The target was Lectin A, a carbohydrate-binding protein from Photorhabdus laumondii subsp. laumondii. The site on it combined a lysine-rich stretch of strands with neighbouring loops, and the binder was an antibody Fv with a heavy chain (HC) and a light chain (LC).

Target sequence: MSDWSGSVPANAENGKSTGLILKQGDTISVVAHGWVKYGRDNVEWAAPDGPVPNNPQPSSIATLVAKIANKKFAIGNGVLHKTVPVDGELILLFNDVPGTFGDNSGEFQVEVIIESRYSPLK

Starting design: VH: QVQLVQSGAEVKKPGASVKVSCKASGYTYTHPYDEWVRQAPRQGLEWMGEISFSTGETRLNQKFKDRVTMTRDTSTSTVYMELSSLRSEDTAVYYCARSNATANMLYWGQGTLVTVSS VL: DIVMTQTPLSLSVTPGQPASISCRSSQSLYDEDELGLFYWYLHKPGQPPQLLIYEISIRLSGVPDRFSGSGSGTDFTLKISRVEAEDVGVYYCMQDYEYPYTFGGGTKVEIK

Modelled complex:
Amino acid sequence: MSDWSGSVPANAENGKSTGLILKQGDTISVVAHGWVKYGRDNVEWAAPDGPVPNNPQPSSIATLVAKIANKKFAIGNGVLHKTVPVDGELILLFNDVPGTFGDNSGEFQVEVIIESRYSPLK
Amino acid sequence: QVQLVQSGAEVKKPGASVKVSCKASGYTYTHPYDEWVRQAPRQGLEWMGEISFSTGETRLNQKFKDRVTMTRDTSTSTVYMELSSLRSEDTAVYYCARSNATANMLYWGQGTLVTVSS
Amino acid sequence: DIVMTQTPLSLSVTPGQPASISCRSSQSLYDEDELGLFYWYLHKPGQPPQLLIYEISIRLSGVPDRFSGSGSGTDFTLKISRVEAEDVGVYYCMQDYEYPYTFGGGTKVEIK
């Protein structure tokens, strides 16, 4: 059972708020799948790990990422047993360049599990 | 379309305080962070601290910790930076800058000149 | 605090010639998963600073492709393949890897 599941639209410049409030030291896992289009050219497709091989990008552009507080983290197809490094709400985002989201389409399907909650007083 | 509008220039005496405002418009991201950055005459850029607009939590440069306060008013989309116990070396242009989901300090206010003179 | 050291302190460039600006951090700006970490800003006279490049190498929309960023660890470079008059100003590197955020000392670029 995931603690959150939902879609992350490729055209959501503000990302997708999950409502999950994380604390430093929590452990989470994320899995994602799907295909999105980040442009109008036939080769501009991406999985959560990034663009298809015949149109590679040299950076994190067109990948699934997480934002917690003012920090951004790679997610891609998923992370397992990741220790949360800062407090904040988990935001999921298709990592495109600001101002270029308008012609993006499709969405990733993403599941998040909170494996454990850190408690320093226990 | 995103615009950060800062309050006007201030002239202060040593020992006084100044409060600079920064009002955001055209902005839709729900978890922005606002940074305050200053530049003294003929100097580089200096980060003073940041505030979470959504929670009001702050991270302050220890250089200013006891003299700087940052607050926000969600109803007016405004953040504030107050610097107390002003000294002549606090004469600078003070900028607010706001993140979006993808980049830090993406949007900048026009700057507020604060002059501290006896 | 992470010290960001920029070289050179100033450049006087013939129009159309390349420019290269180096920024070295006092500690590695590496994290296995964290993105962001390193930025380039341009501060033109009479204007606020403007973001050019985020995540080391990603140009903001509207920034000409003559600007390129590269680097890793402690060594980062901004290159301008052909300097134009509109590129005049002071360039700053910045890190948000850890608090406090720090800027480099700046590199003034001017046309000779």
């Amino acid at each position: 059972m995931s603690d959150w599941s939902g879609s992350v639209p490729a055209n959501a410049e503000n990302g997708k708020s999950t409502g999950l409030i994380l604390k430093q030291g929590d452990t989470i896992s994320v899995v994602a799948h799907g295909w999105v289009k980040y442009g109008r050219d036939n080769v501009e497709w991406a999985a959560p790990d990034g663009p298809v091989p015949n149109n590679p990008q040299p950076s994190s552009i067109a990948t699934l990422v997480a934002k917690i507080a003012n920090k951004k983290f790679a997610i891609g197809n998923g992370v397992l047993h990741k220790t949360v490094p800062v407090d904040g709400e988990l935001i999921l985002l298709f990592n495109d360049v600001p101002g270029t989201f308008g012609d993006n389409s499709g969405e990733f399907q993403v599941e998040v599990i909170i494996e454990s909650r850190y408690s320093p007083l226990k | 379309q995103v615009q950060l509008v800062q309050s006007g220039a201030e002239v202060k005496k040593p020992g006084a305080s100044v409060k600079v405002s920064c009002k955001a418009s055209g902005y839709t991201y729900t978890h922005p962070y606002d940074e305050w950055v200053r530049q003294a005459p003929r100097q580089g850029l200096e980060w003073m601290g940041e505030i979470s607009f959504s929670t009001g939590e702050t991270r302050l440069n220890q250089k200013f910790k006891d003299r700087v306060t940052m607050t926000r008013d969600t109803s007016t989309s405004t953040v504030y930076m107050e610097l107390s116990s002003l000294r002549s070396e606090d004469t600078a242009v003070y900028y607010c800058a706001r993140s979006n989901a993808t980049a830090n300090m993406l949007y900048w206010g026009q700057g507020t000149l604060v002059t501290v003179s006896s | 605090d992470i010290v960001m050291t920029q070289t050179p302190l100033s450049l006087s460039v013939t129009p159309g010639q390349p420019a290269s600006i180096s920024c070295r951090s006092s500690q590695s700006l590496y994290d296995e998963d964290e993105l962001g970490l390193f930025y380039w800003y341009l501060h033109k006279p009479g204007q606020p600073p403007q973001l050019l490049i985020y995540e080391i190498s990603i140009r903001l929309s509207g920034v000409p492709d003559r600007f390129s960023g590269s680097g890793s660890g402690t060594d980062f470079t901004l290159k301008i393949s052909r300097v134009e008059a509109e590129d005049v100003g002071v360039y700053y590197c910045m890190q948000d890897y850890e608090y406090p955020y720090t800027f480099g000392g700046g590199t003034k670029v001017e046309i000779k």

Residues are numbered sequentially along each chain, not by an antibody scheme, and those without an HC or LC label belong to the target. All structures and all effects on binding were predicted by computation, not measured.

At the start, the backbone of CDR-H3 hydrogen-bonded to Lys67 and Lys72, while that of CDR-L1 paired with the backbones of Lys72 and Ala74. Polar HC side chains gathered around Asn70, acidic LC side chains met Lys71, Lys72 and Lys82, and both chains rested against Pro98. Each mutant was built on and compared with the best design so far, called the template.

Binding with HC Asn100Thr + HC Thr102Ile was predicted to worsen. Both CDR-H3 positions kept their backbone hydrogen bonds, to Lys67 and Lys72 respectively, and the isoleucine reached beyond Pro98 to Leu93 and Phe101. Elsewhere, HC Glu35 lost its hydrogen bond to Asn70, among other shifts. Wider hydrophobic contact was thus no guarantee of improvement, though this pair could not show which change was responsible.

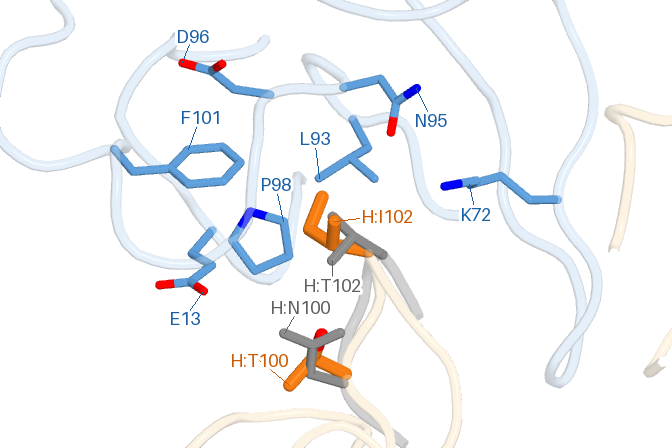
HC Asn100Thr + HC Thr102Ile near Lys72, Leu93, Pro98 and Phe101, with old side chains in gray, new ones in orange and target residues in blue. These views use one predicted model apiece and draw its polar contacts as dashes; the text follows the consensus of the predictions, so the two can differ.

The affinity of the HC Tyr33Phe + LC Tyr30His + LC Tyr97Ala mutant was estimated to be probably lower than the template's. HC Phe33 lay against Ala69 and Asn70 as the tyrosine had, LC position 30 had no lasting target contact in either form, and LC Ala97 kept the backbone bond to Lys71. These contacts offered little explanation, although farther away HC Thr102 slipped off Pro98 and HC Ala101 off Asn14.

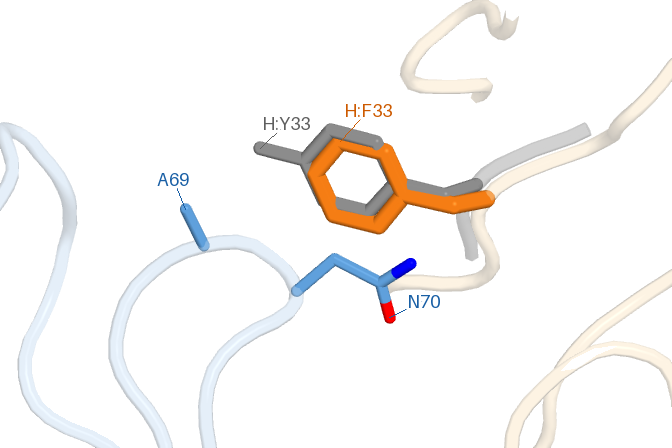
HC Tyr33Phe beside Ala69 and Asn70.

Predicted affinity following LC Glu34Val turned out essentially unchanged, and the template stayed. This CDR-L1 glutamate had formed a salt bridge with Lys71 and leaned on Phe73, whereas valine kept only the Phe73 contact. The salt bridge therefore seemed dispensable, as surface ion pairs often are when water competes for both charges.

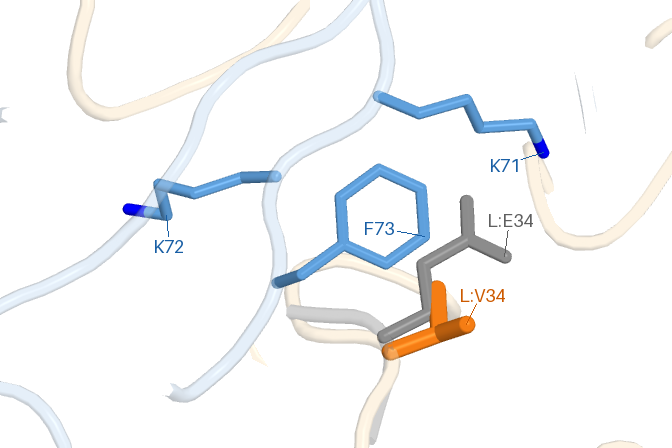
LC Glu34Val beside Lys71, Lys72 and Phe73.

Introduced into the template, HC Thr28Tyr + LC Ser57Gln + LC Ile58Thr was neutral for modelled binding and was not kept. In CDR-H1, HC position 28 lost its side-chain hydrogen bond to Asn14 but retained the backbone one. In CDR-L2, LC Gln57 reached Pro58 and bonded to its backbone, where serine had made no steady contact, and LC Thr58 still touched Ile61. Gains and losses may have cancelled, or each may have mattered little.

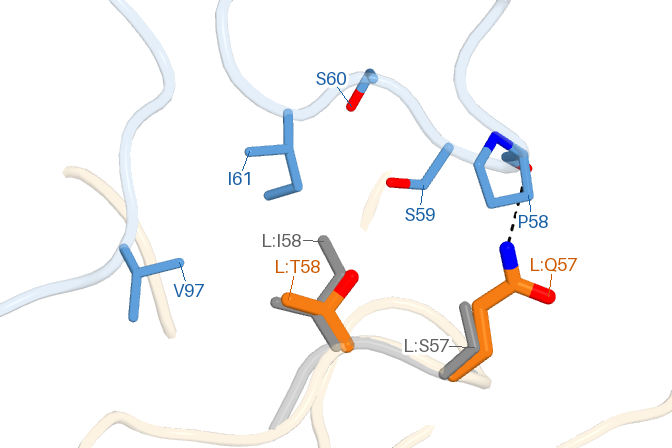
LC Ser57Gln + LC Ile58Thr near Pro58, Ser59, Ser60 and Ile61.

Computed binding of the target after HC Asn100Asp + HC Thr102Val + LC Gly36Asp improved, and this mutant became the template. HC Asp100 kept the backbone bond to Lys67, and HC Val102 added Phe101 to the existing contacts with Lys72 and Pro98. In CDR-L1, where glycine had offered no steady contact, LC Asp36 lay against Lys72, bonded to its backbone and formed a salt bridge with it. Engaging this lysine was a plausible source of the gain, but the three changes arrived together.

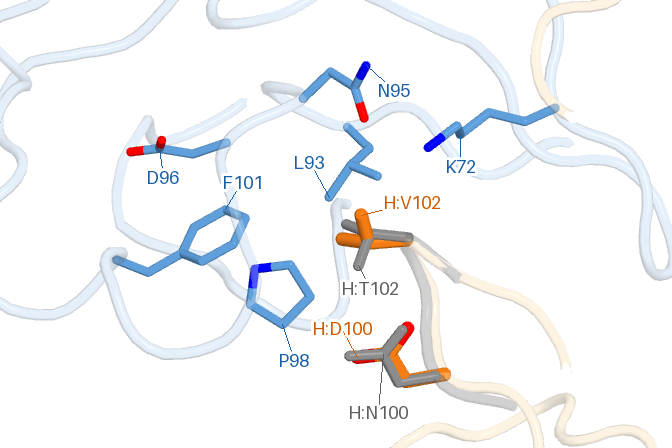
HC Asn100Asp + HC Thr102Val near Lys72, Pro98 and Phe101.

Binding with HC Val102Ile was predicted to weaken. As before, isoleucine added Leu93 while retaining Pro98, Phe101 and the backbone bond to Lys72, and this time its neighbour HC Ala101 lost contact with Asn14. Because the change stood alone, it suggested that one extra methylene group was more than this spot comfortably held.

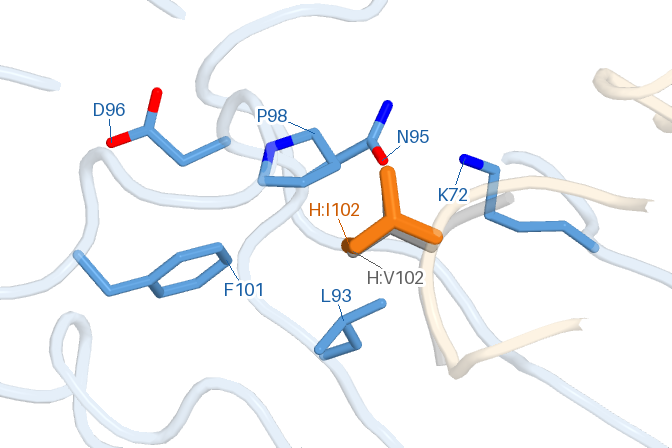
HC Val102Ile among Lys72, Leu93, Pro98 and Phe101.

The affinity of the HC Ala101Gln + LC Glu32Tyr mutant was estimated to be lower than the template's. The small CDR-H3 alanine had fitted against Asn14 and Leu93. Glutamine kept Leu93 and the backbone bond to Lys67, but exchanged Asn14 for Phe101 and a hydrogen bond to Glu13. In CDR-L1, tyrosine gave up the salt bridge that LC Glu32 made with Lys82 in this template and found no steady partner. Either crowding or the lost charge pair could have accounted for the decline.

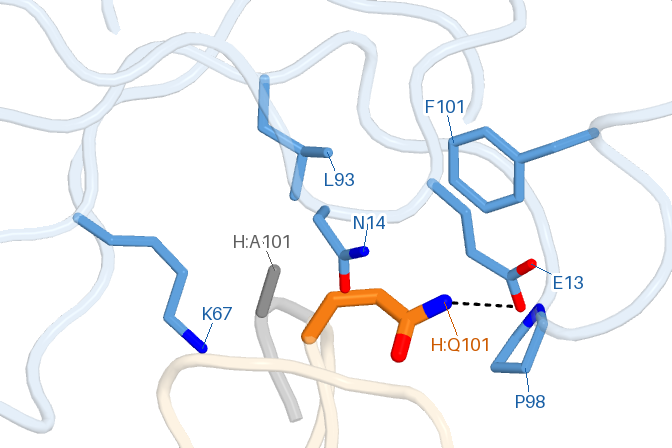
HC Ala101Gln among Glu13, Asn14, Lys67, Leu93 and Phe101.

Predicted affinity following HC Ala103Val + LC Tyr97Ala turned out slightly higher, and both changes were carried forward. In CDR-H3, alanine had only grazed Lys67, and valine brushed Pro98 as well. In CDR-L3, removing the tyrosine ring ended a faint contact with Lys71. Such marginal contacts did not explain the gain, which came despite loss of the salt bridge between LC Glu32 and Lys82.

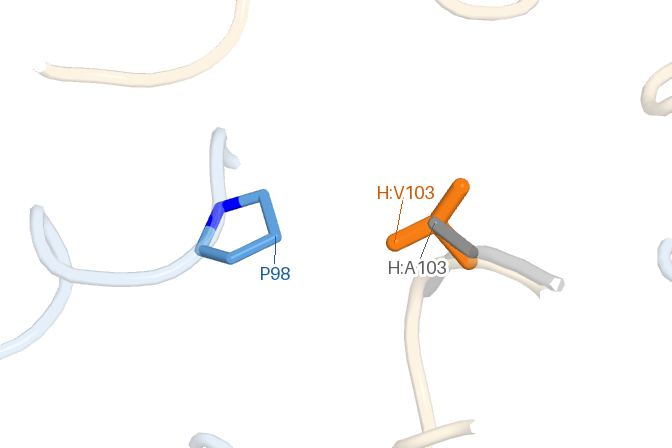
HC Ala103Val near Pro98.

Introduced into this new template, HC Tyr29His + HC Asn104Gln + LC Leu60Met was a setback for modelled binding. HC His29 stayed against Asn14 and added a hydrogen bond to it, HC Gln104 kept its predecessor's bond to Asn70 and also reached that residue's backbone, and LC Met60 replaced leucine against Pro98. However, HC Thr28 lost its bond to Asn14, HC His31 lost its bond to Glu89, and HC Leu106 left Pro98. The local gains may have come at the expense of the surrounding fit.

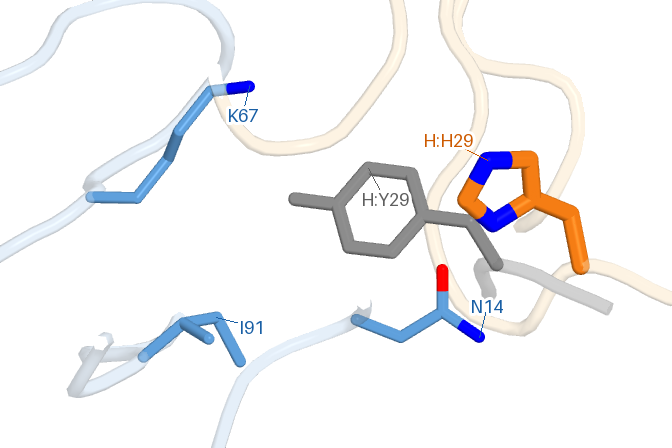
HC Tyr29His near Asn14, Lys67 and Ile91.

Computed binding of the target after HC Tyr33Asn remained comparable, so the template was retained. The CDR-H1 ring had covered Ala69 and Asn70, which the shorter asparagine hardly reached. New hydrogen bonds from LC Tyr99 to Asn70 and from HC Asn104 to its backbone may have compensated, and the ring did not appear essential.

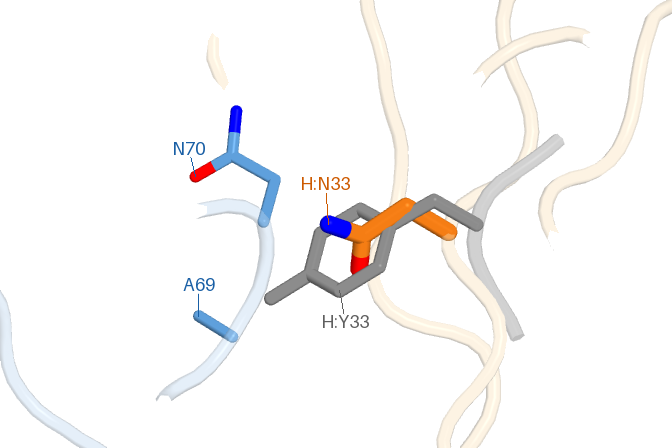
HC Tyr33Asn beside Ala69 and Asn70.

Binding with LC Glu34Trp + LC Asp36His was predicted to hold, and neither change was adopted. The salt bridges from these positions to Lys71 and Lys72 disappeared. Tryptophan stayed against Lys71 and Phe73 while spreading onto Lys72, Pro85 and Val86, and histidine lay against Lys72 and hydrogen-bonded to it. Packing and hydrogen bonding apparently could stand in for charge pairing here.

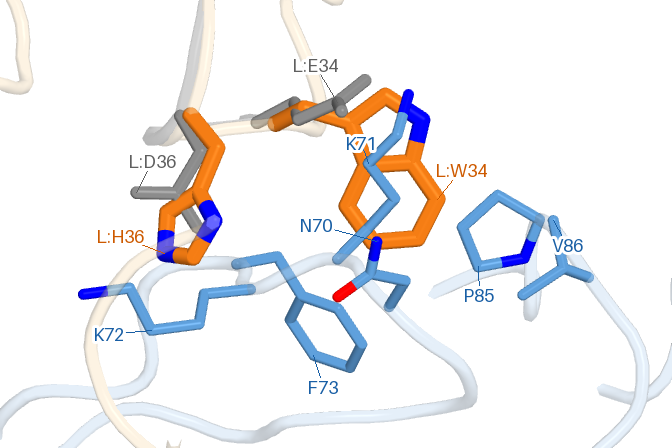
LC Glu34Trp + LC Asp36His near Lys71, Lys72, Phe73, Pro85 and Val86.

The affinity of the LC Asp33Ala + LC Leu35Thr mutant was estimated to fall below the template's. Both CDR-L1 positions kept their backbone pairing with the target, but alanine could not maintain the salt bridge to Lys82. Leucine had nestled among Ser60, Val65, Lys72, Phe73 and Ala74, while the smaller, more polar threonine packed only against Ser60 and Ala74. Its added hydrogen bond to the Lys72 backbone seemingly did not repay these losses, whose separate costs remained unknown.

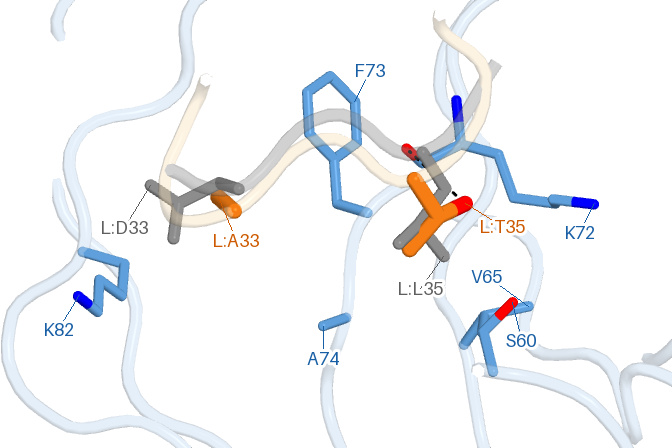
LC Asp33Ala + LC Leu35Thr among Ser60, Val65, Lys72, Phe73, Ala74 and Lys82.

Predicted affinity following HC Val102Thr turned out slightly higher, and this return to the starting residue entered the template. Threonine kept Pro98 and the backbone bond to Lys72 but let go of Phe101. It is about the size of valine, so its hydroxyl may simply have suited a partly polar environment, although no new bond showed this. The result suggested that valine had been a passenger in the earlier triple improvement.

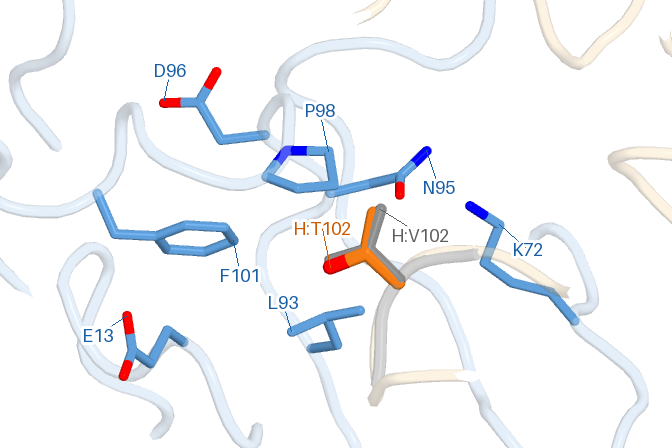
HC Val102Thr near Lys72, Asp96, Pro98 and Phe101.

Introduced into that template, HC Asp100Asn + LC Asp36Asn + LC Ala97Leu was neutral for modelled binding and was not carried forward. HC Asn100 preserved the backbone bond to Lys67, and LC Leu97 only skimmed Lys71, as alanine did in this template. LC Asn36 replaced the aspartate's packing and salt bridge with a hydrogen bond to the same Lys72. Neither negative charge therefore appeared necessary.

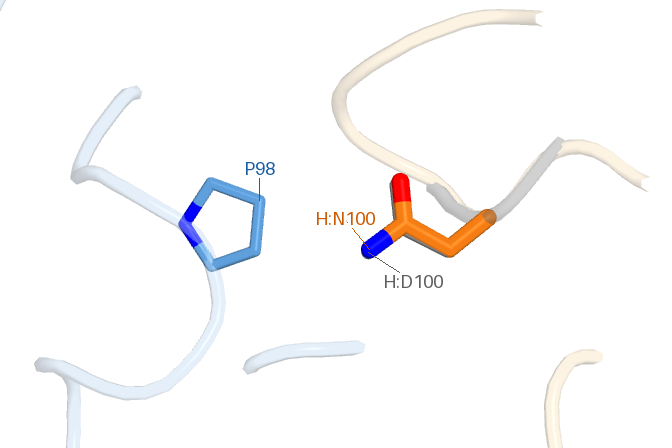
HC Asp100Asn with Pro98.

The best design overall was the template left by HC Val102Thr, which differed from the start by HC Asn100Asp + HC Ala103Val + LC Gly36Asp + LC Tyr97Ala. It was predicted to bind far better than the starting design, and its interface was modelled with confidence.

Final design: VH: QVQLVQSGAEVKKPGASVKVSCKASGYTYTHPYDEWVRQAPRQGLEWMGEISFSTGETRLNQKFKDRVTMTRDTSTSTVYMELSSLRSEDTAVYYCARSDATVNMLYWGQGTLVTVSS VL: DIVMTQTPLSLSVTPGQPASISCRSSQSLYDEDELDLFYWYLHKPGQPPQLLIYEISIRLSGVPDRFSGSGSGTDFTLKISRVEAEDVGVYYCMQDAEYPYTFGGGTKVEIK

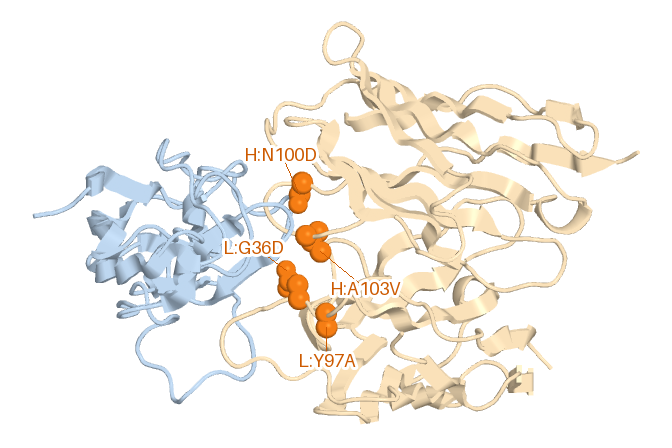
The final complex, with the target in pale blue, the binder in pale orange and the side chains that differ from the start as orange spheres.

Taken together, the predictions favored a binder anchored by backbone hydrogen bonds, from HC positions 100 to 102 to Lys67 and Lys72, and from LC positions 33 and 35 to Ala74 and Lys72. Around that core, the best design kept polar partners for Asn70 (HC Glu35 and HC Asn104) and hydrophobic cover for Pro98 (HC Leu106, LC Tyr54 and LC Leu60). The clearest preference was at HC position 102, where threonine edged out valine and isoleucine was the residue to avoid. Combined changes pointed, less directly, to a small residue at HC position 101, leucine at LC position 35 alongside aspartate at LC position 33, and a side chain able to hydrogen-bond to Lys72 at LC position 36, charged or not. Valine at HC position 103 with alanine at LC position 97 brought a slight predicted benefit, while HC position 33 and LC position 34 tolerated quite different side chains. The predictions gave no reason to pair every lysine with an acid, and they disfavored each mutant that pushed a longer CDR-H3 side chain against both Leu93 and Phe101.